# Minibinder design against tryptophan 2,3-dioxygenase

The target was tryptophan 2,3-dioxygenase, a heme enzyme that begins the breakdown of tryptophan. Its binding site was a long, mostly helical surface, with aromatic and aliphatic side chains set among charged ones.

Target sequence: MSGGCPYFEKKHLLFKSKLLRNEEEADDSQKGINKASEGGIIYGDYLQLDKVVTAQVLQSELKGNKIHDEHLFIVTHQAYELWFKQILWELDSVREIFISGHVSTSESKSTLTNISIRAVCLFFFLN

Starting binder, 81 residues in two helices: MDLEEIFREVLDGLEEKEKQLYRKMEELKEEIEDFEDDPEDREILARLRRPLDRLAEFLAESEDEFEEIFERARDEDEDAD

In silico complex, binder last:
């Protein structure tokens, strides 16, 4: 039962919402959105999927003897890098609050609490 | 560089990044001790440590499996001679 993290369920809903908007306003609407600079960005552009899903280059295939499991090795380690980057992002946010000297304000305490909520979500996803 | 070397360097690089994150977390803990004895602030860092610990555990568990994969690949290369 792997569908426990609310973060993944939200991502699915966002994808569906953007897809429906994109289909109703077709290619001309895409140009209008770019000109207006206002609204939505389509799912693939927001996530830069063309960069993400083309970044798996098997060295074994380039050397002429493809090893099937190398793709899993690459994808797994790319995922680790992204999650380590997220942890670093949260650590840097905590450091900024303490170094700023504003740690006692109610706004800073609320921000630190929200960082805790994100850490719980990360823990649930990696579980 | 052959494939075994590439796999080893990737595993080593990720382990080094993991160690850097733990080091940064300990440095921040020391910096915070100068500002406050608030138990909630210490708990925030403990909550951030939990997902890092889970990533490290998952990485350690998977490394043996990837080591076996490249050992199998090495044995098959001896037949390609």

All structures were modelled, and effects on binding were computed from those models rather than measured. Each round made substitutions in the current lead, beginning with the starting binder.

## Round 1: E76R

Binder E76, on helix 2, had no steady contact with the target. Per the model, binding moved downward after E76R. The variant could not be placed with confidence, so contacts offered no explanation, and the starting binder stayed.

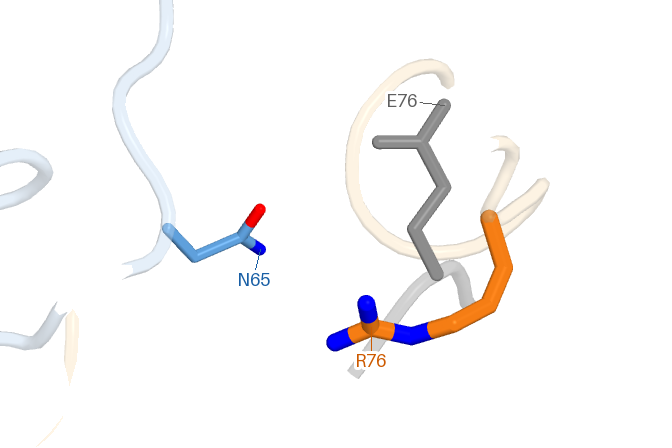
E76R near target N65, with the old side chain gray, the new one orange and the target blue. Dashes in these pictures mark polar contacts in a single prediction; the discussion ignores those that don't recur across predictions.

## Round 2: L21I/L55I/I69V

Binder L21, on helix 1, lay against target F84 and L88. On helix 2, L55 touched target Y80, W83, F84, I87 and L126, and I69 touched target D69. Put simply, the substitutions were predicted to make the binder stick more tightly, and all were carried forward.

I21 kept the same partners, I55 retained only I87 and L126, and V69 met target L72, F73 and T76. Those are more natural neighbours for a nonpolar side chain than an aspartate, but no substitution could be credited individually.

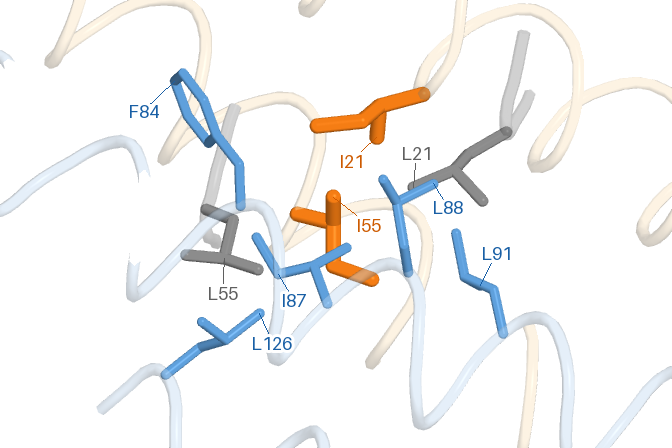
L55I and L21I with target F84, I87, L88, L91 and L126, the old binder laid onto the new pose.

## Round 3: K17W/L28Y/I44F

Binder K17 formed a salt bridge with target E81 and touched F84. Binder L28 rested on target V94 and F98, and binder I44 on target L112. The predicted verdict was a severely impaired binder, and the current lead stayed. No reliable pose emerged. The added aromatic rings may have crowded the interface, though their separate effects were unknown.

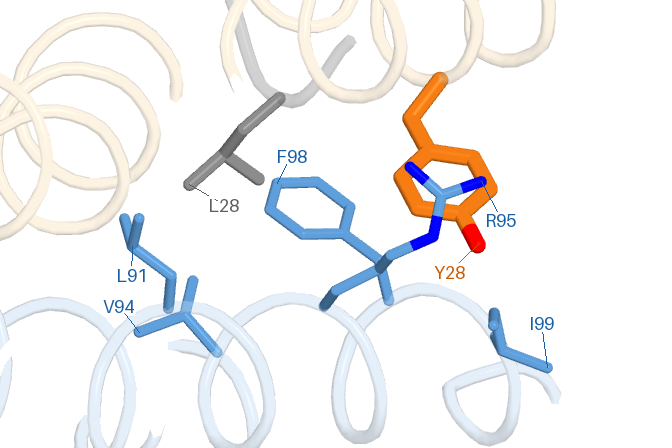
L28Y with target L91, V94, R95, F98 and I99, the variant laid onto the earlier pose.

## Round 4: E65H

Binder E65, on helix 2, leaned against target Y80. Relative to the current lead, E65H gave a better predicted binder and was adopted. H65 kept that packing and added a hydrogen bond to Y80. An imidazole ring probably suited the tyrosine by offering both a flat surface and a polar partner.

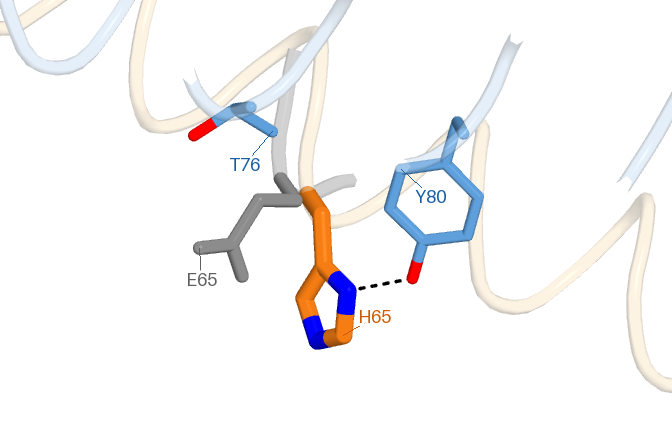
E65H with target T76 and Y80.

## Round 5: V10L

Binder V10, on helix 1, sat against target F73 and H77. Modelled binding fell sharply after V10L, which was dropped. L10 still touched F73 but lost H77, suggesting that this spot fitted the compact valine and could not accommodate a longer side chain as well.

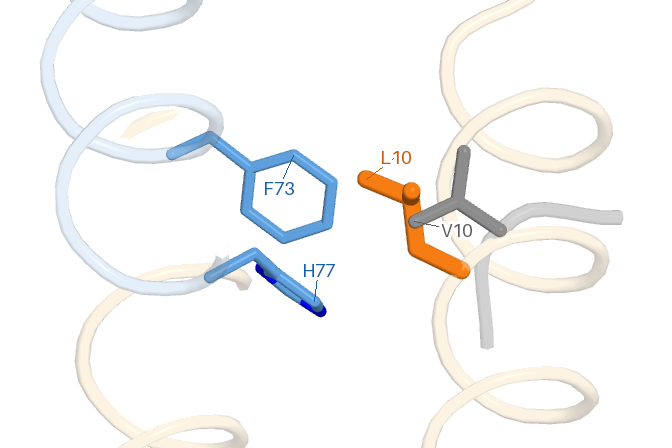
V10L with target F73 and H77.

## Round 6: P51Y

Binder P51, within helix 2, touched target A119. With P51Y the binder was expected to stick about as before, so proline stayed. Y51 found no steady partner, which suggested that the A119 contact contributed little or was offset by small adjustments elsewhere.

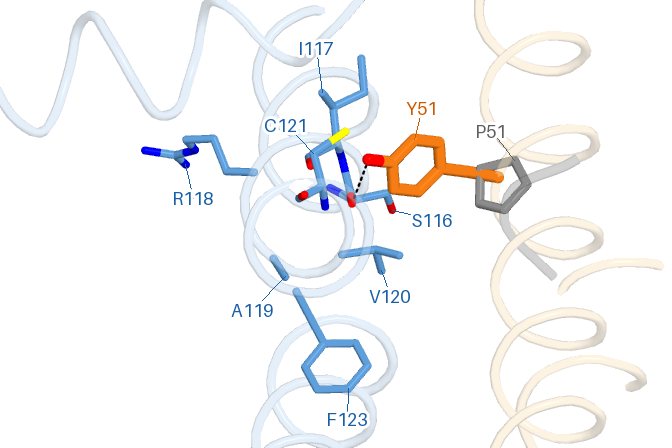
P51Y with target S116 to C121 and F123.

## Round 7: D41E

Binder D41, early in helix 2, lay against target F98 and hydrogen-bonded to H102. The computed verdict on D41E was an impaired binder, and it was set aside. E41 lost both contacts and only grazed target V103 and S104. The charge was unchanged, so the extra methylene probably carried the carboxylate past its partner.

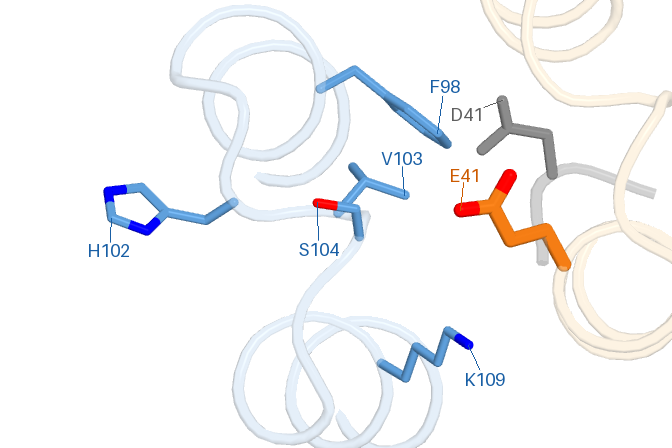
D41E with target F98, H102, V103, S104 and K109.

## Round 8: L14S

Binder L14, on helix 1, touched target F84. Relative to the current lead, L14S made a better binder in the predictions and was carried forward. S14 gave up F84 and formed a hydrogen bond to target H77. With target E81 also nearby, a small hydroxyl group plausibly suited this polar pocket better than leucine, while other binder residues still covered F84.

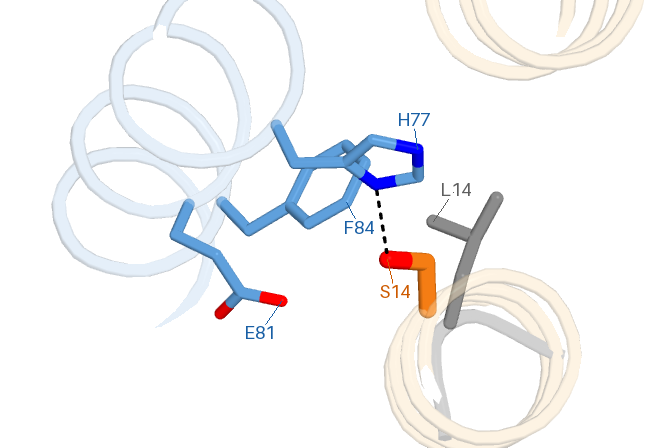
L14S with target H77, E81 and F84.

## Round 9: A73V

Binder A73, late in helix 2, only brushed target I67, D69 and E70. Per the model, A73V moved binding neither up nor down, and alanine was retained. V73 packed against those residues and target F73. Partly covering acidic groups with a nonpolar side chain may have cancelled the benefit of closer contact.

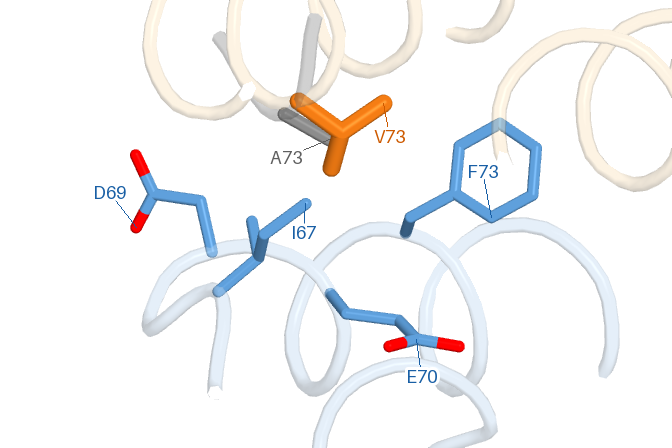
A73V with target I67, D69, E70 and F73.

## Round 10: A80K

Binder A80, next to the C-terminus, lightly touched target loop residues N65 and I67. A80K was predicted to leave the binder's grip about the same and was not kept. K80 hydrogen-bonded to the backbone of target K66 and lay against I67. At a chain end, such contacts may barely repay the cost of ordering a flexible lysine.

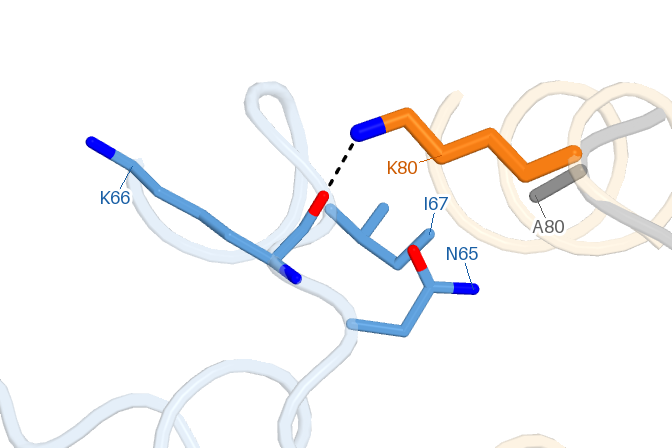
A80K with target N65, K66 and I67.

## Round 11: I6V/E31K/L59Y

Binder I6 touched target Q59, binder E31 packed and formed a salt bridge with target R95, and binder L59 touched target F84. The modelled verdict was a greatly impaired binder, leaving the current lead in place. Its pose was too uncertain to read. A lysine facing R95 could have turned attraction into repulsion, and tyrosine could have crowded F84, but neither was tested alone.

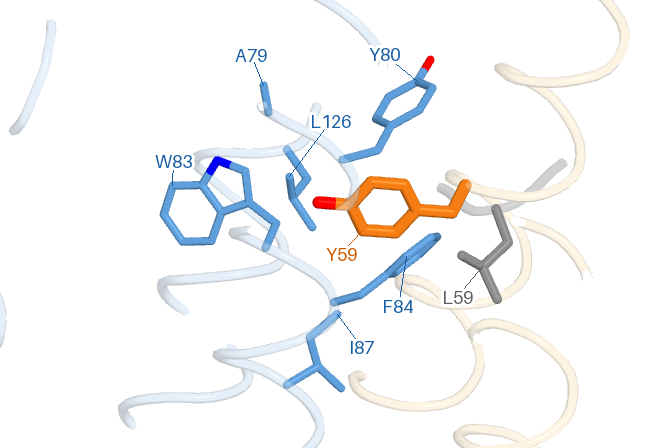
L59Y with target A79, Y80, W83, F84, I87 and L126.

## Round 12: E18D/R50K/F58E

Binder E18 rested on target F84, and binder R50 grazed target F123. Binder F58 sat among target Y80, W83, F84, I87 and L126. Against the current lead, the variant was a poorer predicted binder and was discarded.

D18 scarcely reached F84, and K50 had no steady partner. E58 left the hydrophobic cluster, touching target L122 and F123 and hydrogen-bonding to N127. Losing the well-packed ring was a likely cost, though the other substitutions could have contributed.

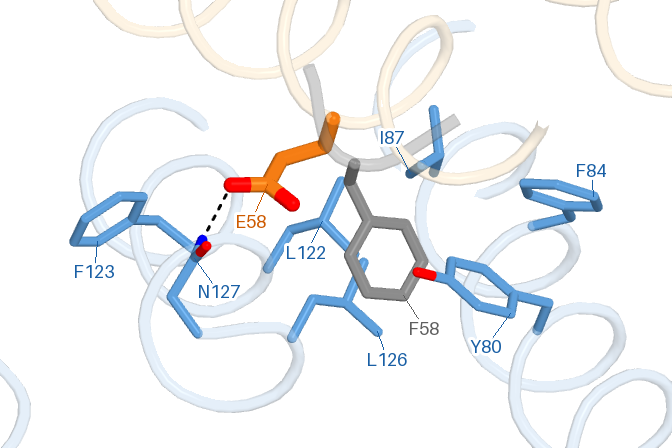
F58E with target Y80, F84, I87, L122, F123, L126 and N127.

## Round 13: K17V

Binder K17 still paired with target E81 and touched F84. Computed binding held roughly level after K17V, and lysine stayed. V17 kept F84 and lost the salt bridge, while binder S14 gained a hydrogen bond to E81. The bridge therefore seemed dispensable, perhaps because serine partly stood in for it.

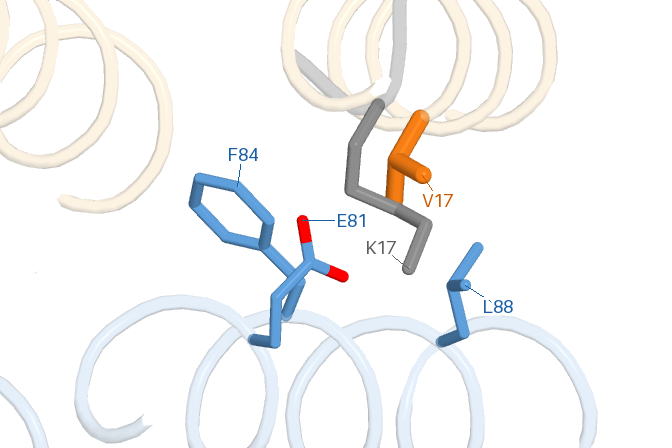
K17V with target E81, F84 and L88.

## Round 14: V69W

Binder V69 nestled against target L72, F73 and T76. Put simply, V69W was expected to make the binder stick less tightly, and it was dropped. W69 kept only T76, and the pose shifted, with distant contacts to target R95, H102 and S108 lost. The indole was probably too large for the space valine had filled.

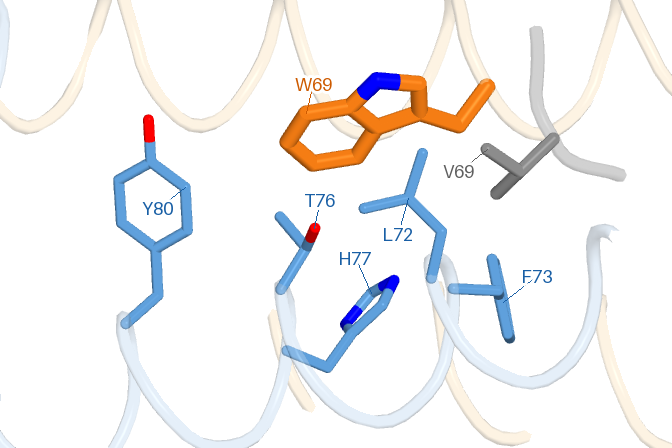
V69W with target L72, F73, T76, H77 and Y80.

## Round 15: P51F

Binder P51 again started with target A119 as its partner. The predicted verdict on P51F was a roughly equivalent binder, so the current lead stood. F51 reached target L91 and I115 as well as A119, while some contacts near target F98, H102 and S108 were lost. Since tyrosine had been neutral too, this position appeared tolerant, with little to gain from a ring.

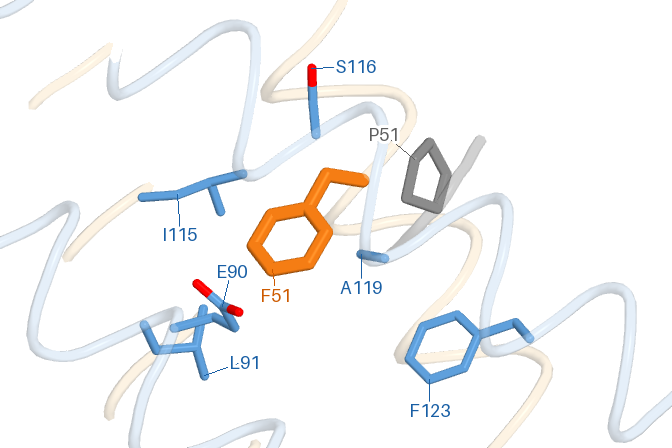
P51F with target E90, L91, I115, S116, A119 and F123.

## Round 16: L11I/R54P/F58L

Binder L11 grazed target H77. Binder R54 lay on target F123 and L126 and hydrogen-bonded to the L126 backbone, while binder F58 occupied the cluster around target W83. Relative to the current lead, the substitutions gave a poorer modelled binder and were not kept.

I11 touched target F73, P54 met target F125, and L58 met target F124 instead of the cluster. Proline removed the hydrogen bond and may have distorted helix 2, so its effect could not be separated from the loss of the ring.

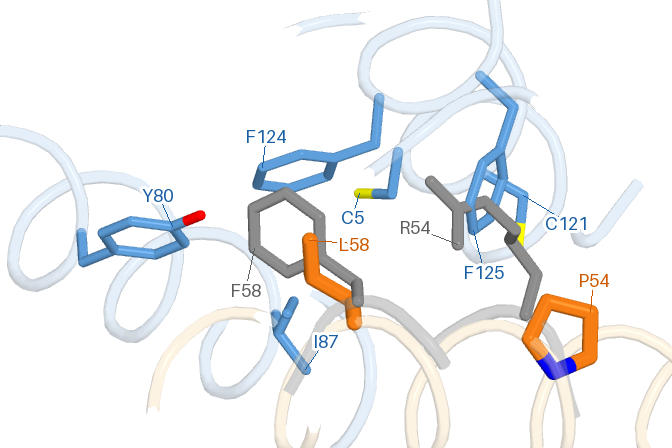
F58L and R54P with target C5, Y80, I87, C121, F124 and F125, the old binder laid onto the new pose.

## The final design

The best design came from round 8 and carried L14S/L21I/L55I/E65H/I69V. It was predicted to bind far better than the starting binder, with a confidently modelled interface.

Final sequence: MDLEEIFREVLDGSEEKEKQIYRKMEELKEEIEDFEDDPEDREILARLRRPLDRIAEFLAESEDHFEEVFERARDEDEDAD

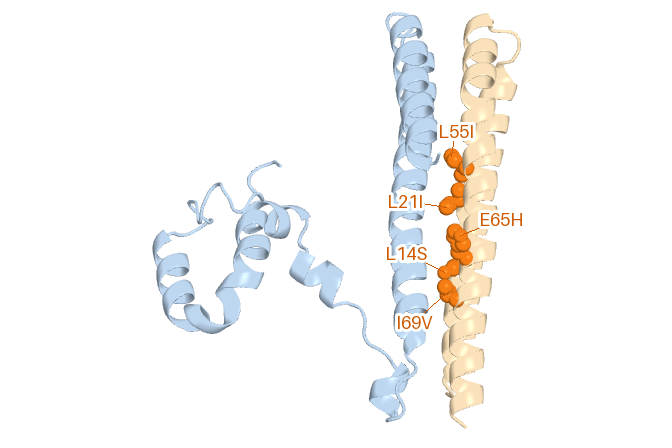
The final complex, with the target pale blue, the binder pale orange and side chains that differ from the start as orange spheres.

## What the predictions favored

The predictions favored nonpolar packing along the target's helices. Binder F58, with I21, I55, L59 and F66 around it, covered the patch formed by target Y80, W83, F84, I87, L88 and L126. Both variants lacking F58 fared worse, though each carried other substitutions. Around target F73, compact valines at binder positions 10 and 69 did better than leucine and tryptophan, respectively.

The favored polar side chains were closely matched to their partners: binder S14 to target H77, binder H65 to target Y80, and binder D41, rather than glutamate, to target H102. Substitutions at binder positions 51, 73 and 80, and K17V, changed little even when they added contacts.

The predictions argued against enlarging snug side chains and, more tentatively, against adding several aromatic rings at once, a proline at binder position 54, or a positive charge at binder position 31 opposite target R95. Arginine at binder position 76 was also disfavored, for no evident reason.